# Side-chain changes in a minibinder against FliJ

The target, the flagellar protein FliJ from Lactobacillales, poses a problem of mixed chemistry. Along its helices, aliphatic and aromatic side chains lie among acids, bases and amides. A binder has to cover the nonpolar surface while compensating any polar groups it takes out of water.

Target sequence: MQKFRFSLAKVLDVRWTAEEDAKQAYAAVQQALFEKEAQLQILQQEKTELLEIPEIGINRMQVRYWYLTELDRQTALAQDQVIQLRQAVELALAKYIQAQKERKILEKLEEKQHETYLLDEKREEQKMLDEMGIREKMTM

Starting binder, 66 residues: SETERLIAYTEFLLGRVNRLLAAIAARTAAAGGEMTEEDRENRPSNEVLRGKLEGLLRWLRALLAQ

Structure prediction before any mutation:
Amino acid sequence: MQKFRFSLAKVLDVRWTAEEDAKQAYAAVQQALFEKEAQLQILQQEKTELLEIPEIGINRMQVRYWYLTELDRQTALAQDQVIQLRQAVELALAKYIQAQKERKILEKLEEKQHETYLLDEKREEQKMLDEMGIREKMTM
Amino acid sequence: SETERLIAYTEFLLGRVNRLLAAIAARTAAAGGEMTEEDRENRPSNEVLRGKLEGLLRWLRALLAQ
């Protein structure tokens, strides 16, 4: 009686590792996006708070102008990084989905080979029992 | 007075700039001297802004002392 052995077991192991690596990469980029979006919200809130402070003097308007110019620069940089990170998340998700599909294909193949093995095991057992019966009959 | 109000407002904004620059310095130290690309872009412009705010404060405080 032979043990079941999946012919592509080592390839399946490689695909499990590839899927896990892709999953971790996707999670890392998602976290980076979350942190950048939080930073962007803080910058936007800071601008809103500053603009809600009443300004009635030209000198205070000038000082606010200096600060707002820099705040807008930081906000634009963060917005650009959010766009780039969103694209990176989409790419990482696609890679993870593809790795998962490739692993699932091999798992389905393993299931079919196992079913074939079980059926062949049953046929081989029956064949051996039949030969024992025929062989006993002929020696008599 | 308007001078005192402008001093307070400038100090308020300078505090925000100083906290940002301190955070950049802390991140750089934690990373062994390497700055992120974002921090490399933000530090020079914020140092210029700090200089403007500090210069204005020196002038206003001198004006108030007269």
């Amino acid at each position: 009686m032979q043990k079941f052995r999946f012919s592509l077991a080592k390839v399946l192991d490689v695909r499990w590792t590839a899927e896990e690596d892709a999953k971790q990469a996707y999670a890392a980029v998602q976290q980076a996006l979350f942190e950048k979006e939080a930073q962007l919200q803080i910058l936007q809130q800071e601008k809103t708070e500053l603009l809600e402070i009443p300004e009635i003097g030209i000198n205070r308007m000038q000082v606010r102008y200096w600060y707002l110019t820099e705040l807008d620069r930081q906000t634009a940089l963060a917005q650009d990084q959010v766009i780039q990170l969103r694209q990176a998340v989409e790419l990482a998700l696609a890679k993870y989905i593809q790795a998962q599909k490739e692993r699932k294909i091999l798992e389905k193949l393993e299931e079919k080979q196992h079913e074939t093995y079980l059926l062949d095991e049953k046929r081989e057992e029956q064949k051996m029992l039949d030969e024992m019966g025929i062989r006993e009959k002929m020696t008599m | 007075s308007e001078t005192e109000r402008l001093i307070a407002y400038t100090e308020f904004l300078l505090g925000r700039v100083n906290r940002l620059l301190a955070a950049i310095a802390a991140r750089t130290a934690a990373a062994g001297g390497e700055m992120t690309e974002e921090d490399r872009e933000n530090r020079p412009s914020n140092e210029v802004l700090r200089g403007k705010l500090e210069g204005l404060l020196r002038w206003l405080r001198a004006l108030l002392a007269q």

All structures and outcomes here are computed predictions, with no experimental measurement behind them. The binder meets the target through two helices, and each candidate is made from and compared with the incumbent, the best design so far.

## L49→F

L49→F is predicted to render the binder far less sticky toward the target. In binder helix 2, L49 rests against target W66, Y67 and E70, whereas the phenylalanine variant has no reliable placement. Both side chains are hydrophobic, so the larger, rigid ring may simply be the wrong shape.

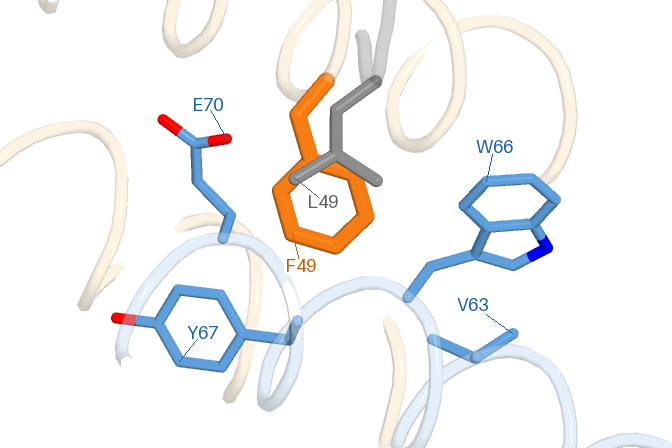
L49→F beside target V63, W66, Y67 and E70, with the old side chain gray, the new one orange and target residues blue. Throughout, dashed lines are the polar contacts of just the one model drawn; the text counts only contacts that most of the models share.

## Y9→E

The binder with Y9→E underperforms the incumbent in the prediction. Y9, in helix 1, lies against target L50, R60, V63 and R64 and hydrogen-bonds to target E55. The variant yields no dependable complex. Although two target arginines are nearby, a carboxylate probably cannot replace the broad surface of the ring.

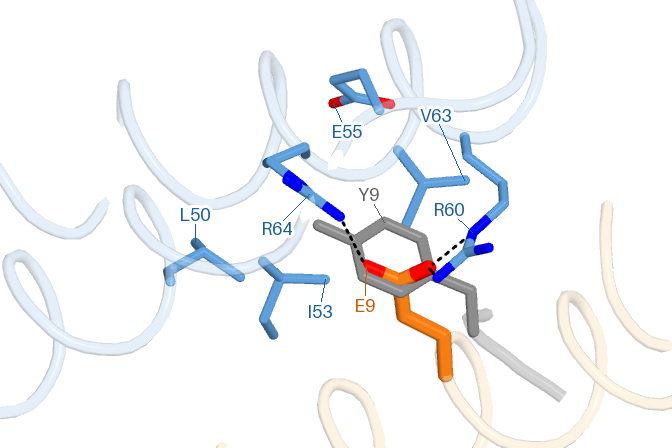
Y9→E among target L50, I53, E55, R60, V63 and R64.

## S45→Y

The S45→Y variant is expected to bind far less avidly than the incumbent. S45, in helix 2, hydrogen-bonds to target E70 and touches target R73. With tyrosine the binding arrangement is uncertain. Its hydroxyl sits much farther from the backbone, which plausibly breaks the bond and crowds the site.

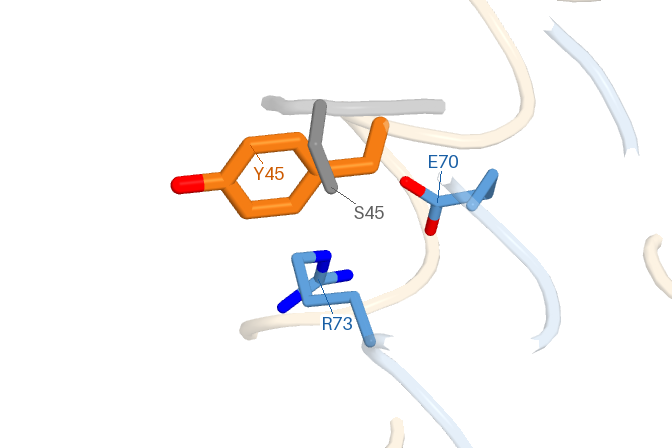
S45→Y beside target E70 and R73.

## E2→I/L49→N

E2→I/L49→N leaves the binder far less sticky in the model. E2, in helix 1, only grazes target I56, while L49 meets target W66, Y67 and E70. Neither replacement can be placed with confidence. A polar amide against the aromatic patch is the likelier liability, but the two changes are not separated.

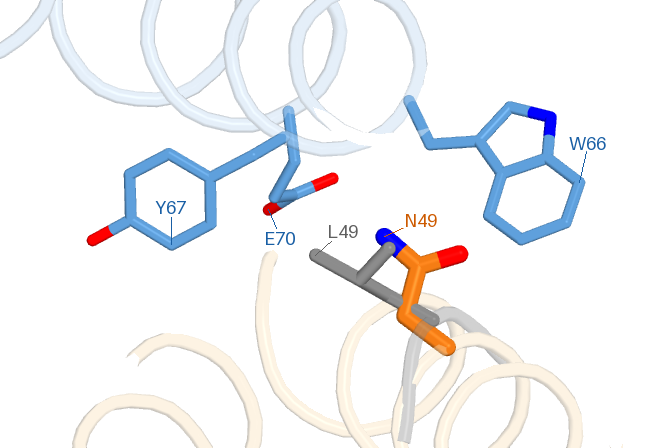
L49→N, laid onto the incumbent's pose, with target W66, Y67 and E70.

## E41→Q/L49→A

The binder with E41→Q/L49→A is predicted to fall far short of the incumbent, and its position on the target is unresolved. E41, in helix 2, touches target L77, and glutamine keeps its size while removing its charge. Alanine removes most of the side chain that meets target W66 and Y67. That loss seems the more serious, though either change could contribute.

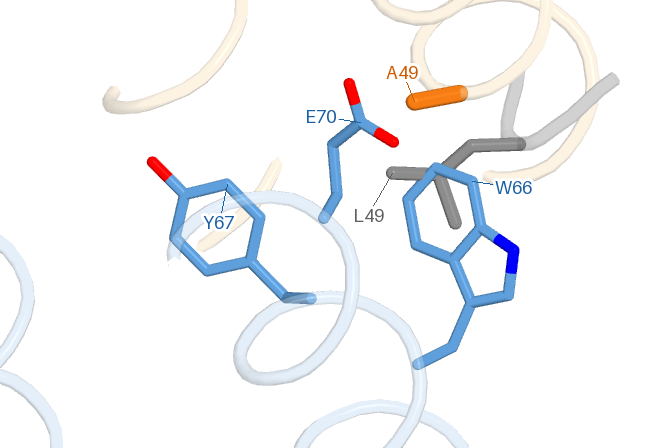
L49→A facing target W66, Y67 and E70.

## R16→V/L49→F

The R16→V/L49→F variant is expected to bind much less avidly than the incumbent. R16, in helix 1, forms salt bridges with target E46 and E49 and leans on target Y67. Valine cannot make those bridges, and no convincing complex emerges. Because L49→F fares very poorly alone, the cost of the valine remains unknown.

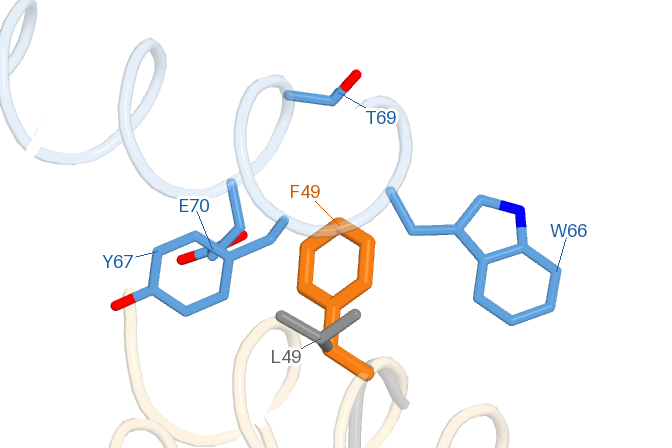
L49→F, laid onto the incumbent's pose, with target W66, Y67, T69 and E70.

## R16→Q

R16→Q is computed to make the binder far less sticky. Glutamine can hydrogen-bond but cannot replace the salt bridges to target E46 and E49, and the variant has no trustworthy bound structure. This single change suggests that the acidic patch calls for a positive partner.

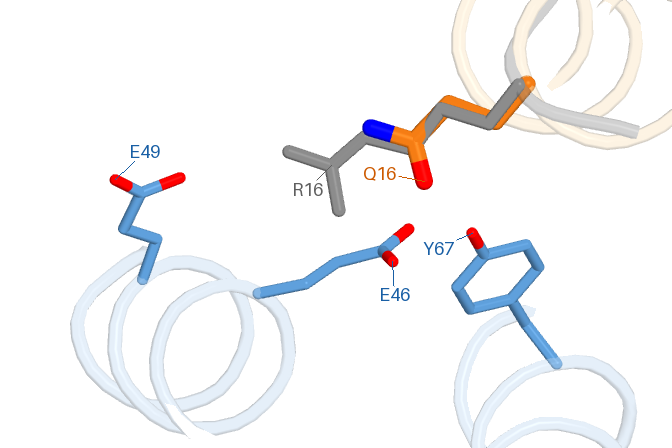
R16→Q, overlaid on the incumbent's pose, near target E46, E49 and Y67.

## E2→L/L20→S

The binder with E2→L/L20→S underperforms the incumbent by a wide predicted margin and cannot be placed reliably. In helix 1, E2 only brushes target I56 and L20 only brushes target Q74, so the contacts do not explain the loss. Serine might weaken the helix or the binder's own packing, but that is conjecture.

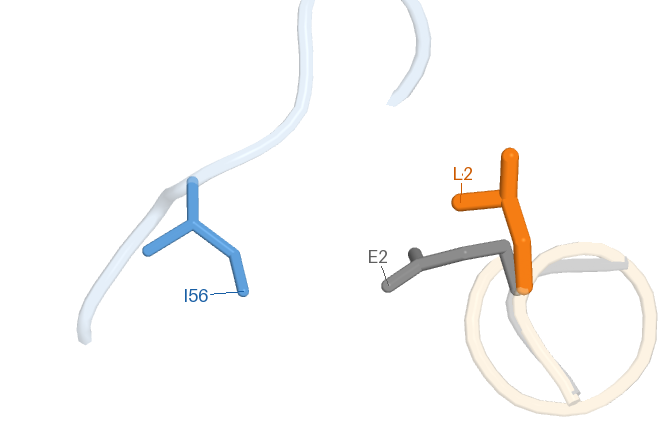
E2→L, overlaid on the incumbent's pose, near target I56.

## E38→S/N42→R

The E38→S/N42→R variant is predicted to bind far less avidly than the incumbent. In helix 2, E38 forms a salt bridge with target K36, hydrogen-bonds to target Q39 and touches target L77 and Q81. N42 lies just within reach of target E70, Q74 and L77. The new contacts are uncertain. Serine gives up the charge, and arginine may crowd its neighbours or repel target R73, so either could be responsible.

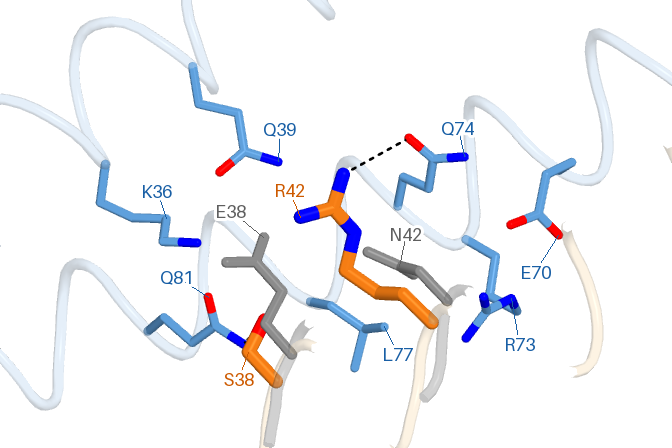
E38→S/N42→R with target K36, Q39, E70, R73, Q74, L77 and Q81.

## L13→Q

In the model, L13→Q renders the binder much less sticky. L13, in helix 1, nestles against target V63 and Y67, while the glutamine variant finds no well-defined fit. Burying an amide on this largely nonpolar surface probably costs hydration with little in return. The starting design remains the incumbent.

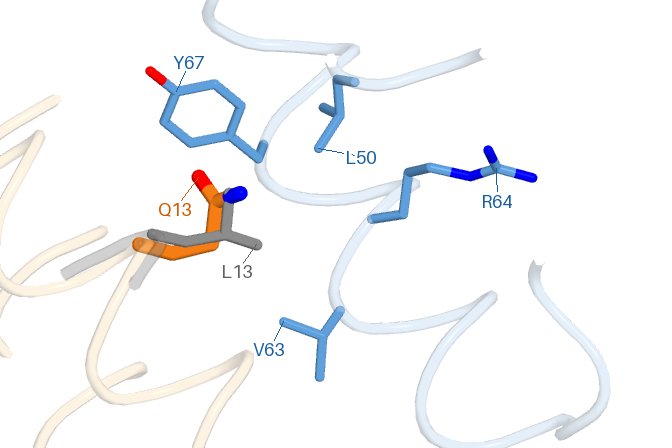
L13→Q, laid onto the incumbent's pose, with target L50, V63, R64 and Y67.

## R5→E/R16→K

The binder with R5→E/R16→K is predicted to outbind the incumbent. K16 keeps the salt bridge to target E46 and the contact with target Y67, but drops the bridge to target E49. Binder Y9 also loses touch with target V63. Position 5, in helix 1, has no persistent target contact before or after.

These contacts do not account for the gain. Reversing the charge at position 5 may suit the basic region around target R60, but neither change is tested alone. Both are carried forward.

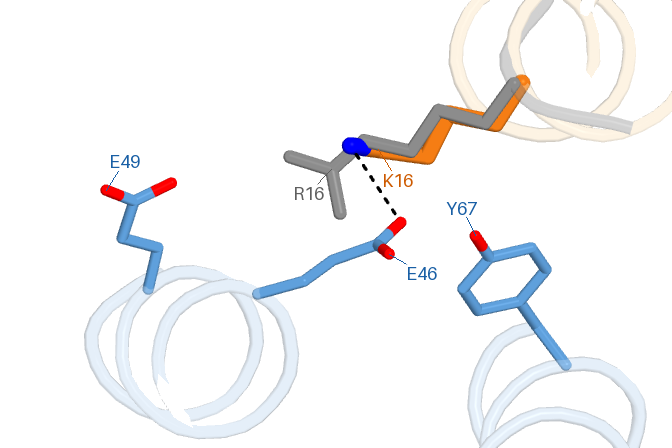
R16→K beside target E46, E49 and Y67.

## E38→K

The E38→K variant is expected to bind far less avidly than the new incumbent. E38 pairs with target K36 and hydrogen-bonds to target Q39, whereas the lysine variant gives no credible arrangement. The reversal presumably turns attraction to target K36 into repulsion.

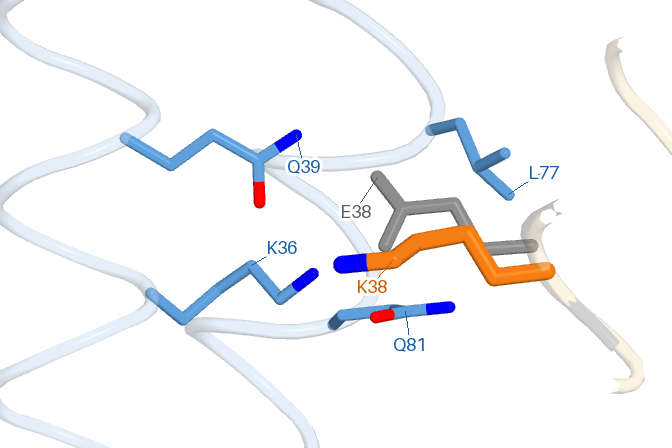
E38→K, overlaid on the incumbent's pose, with target K36, Q39, L77 and Q81.

## F12→Y

F12→Y is predicted to leave the binder about as sticky as before. F12, in helix 1, skims target L50 and I53, and tyrosine settles more fully against that isoleucine. The position seems peripheral enough to accept a hydroxyl without profiting from it. The incumbent keeps F12.

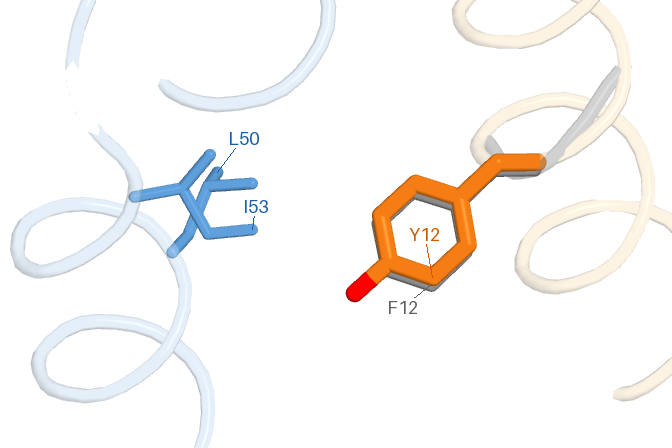
F12→Y near target L50 and I53.

## K16→M

The binder with K16→M falls far behind the incumbent in the calculation. K16 bridges to target E46 and rests on target Y67, while the methionine variant has no secure placement. Methionine offers a similarly long, flexible chain without the charge. Together with the glutamine result, this points to positive charge as the feature that matters here.

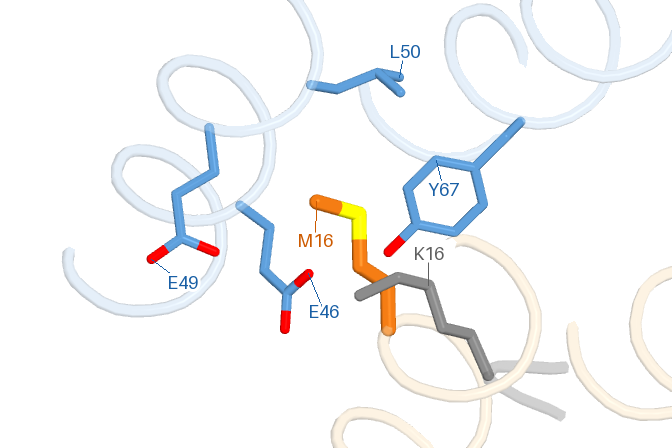
K16→M among target E46, E49, L50 and Y67.

## E38→M

The E38→M variant is expected to bind less avidly than the incumbent. Methionine lies along target K36, Q39, L77, A78 and Q81, and binder Y9 regains target V63, but the salt bridge and hydrogen bond of E38 are gone. The added packing apparently does not repay them. The loss is milder than with lysine, consistent with a neutral residue avoiding repulsion. E38 stays.

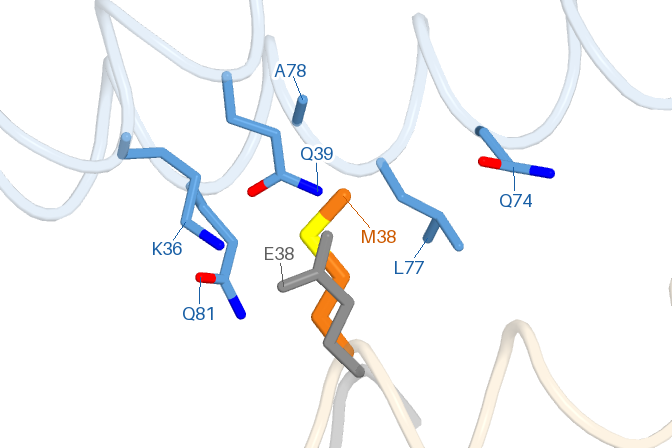
E38→M with target K36, Q39, Q74, L77, A78 and Q81.

## L56→M

L56→M is predicted to render the binder stickier toward the target. L56, in helix 2, scarcely reaches target V63 and W66. Methionine packs against both, and binder Y9 recovers its contact with target V63. The longer, unbranched chain probably closes a gap at the edge of the hydrophobic patch. M56 is carried forward.

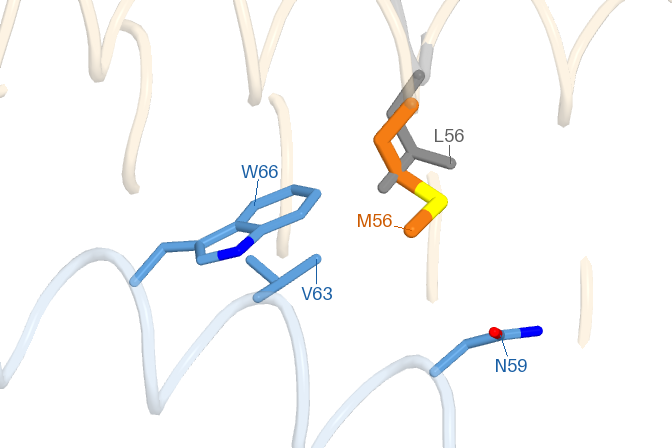
L56→M beside target N59, V63 and W66.

## L6→D

The binder with L6→D outbinds the incumbent in the prediction. L6, in helix 1, lies against target N59 and R60 but cannot pair with their polar groups. Aspartate keeps contact with the asparagine, hydrogen-bonds to it and forms a salt bridge with the arginine.

Elsewhere, binder E5 now bridges to target R60, binder Y9 rests on target E55 and binder L53 meets target V63, while binder S45 stops packing against target R73. Matching the local polarity plausibly helps both helices settle. D6 is carried forward.

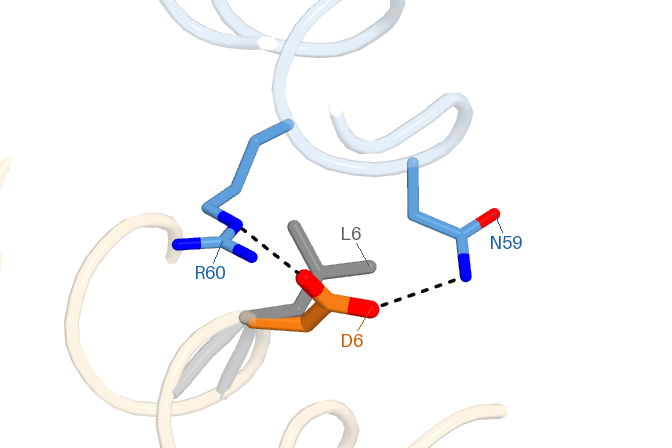
L6→D beside target N59 and R60.

## R5→E/L6→D/R16→K/L56→M

The best design of the series carries these four changes. It is predicted to bind far better than the start, and its interface is modelled with confidence.

Final sequence: SETEEDIAYTEFLLGKVNRLLAAIAARTAAAGGEMTEEDRENRPSNEVLRGKLEGMLRWLRALLAQ

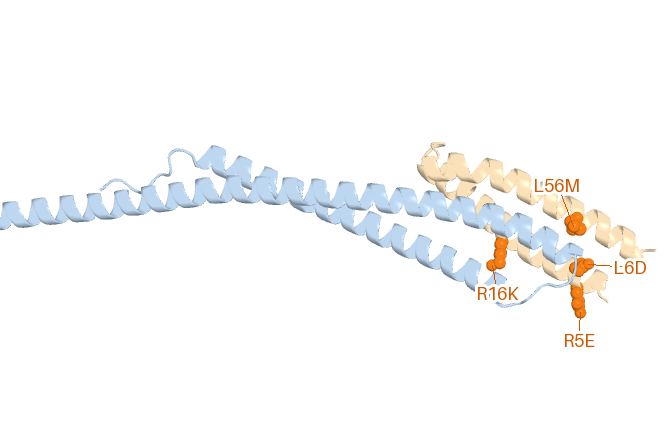
The whole final complex, with the target pale blue, the binder pale orange and the side chains that differ from the start as orange spheres.

## What the target asks of a binder

The predictions favor a close-fitting hydrophobic centre over target V63, W66 and Y67. Binder L13 and L49 carry it, supported by V17, K52 and L53. Methionine suits the longer reach from position 56, and the ring of binder Y9 covers target E55, R60, V63 and R64. At the margin, position 12 accepts phenylalanine or tyrosine.

Around that centre, they favor complementary charges: a base at binder position 16 for target E46, an acid at 38 for target K36, and aspartate at 6 for target N59 and R60. Binder E2 and E5 also pair with that arginine in the final model. Compact polar side chains, binder N42, S45 and N46, supply the hydrogen bonds to target E70 and R73.

The predictions argue against aromatic bulk at binder positions 45 and 49, a polar amide at 13, glutamate at 9, and removing the charge at 16 or removing or reversing it at 38. Small or polar residues at 49 also look unfavorable, though that evidence comes only from paired changes.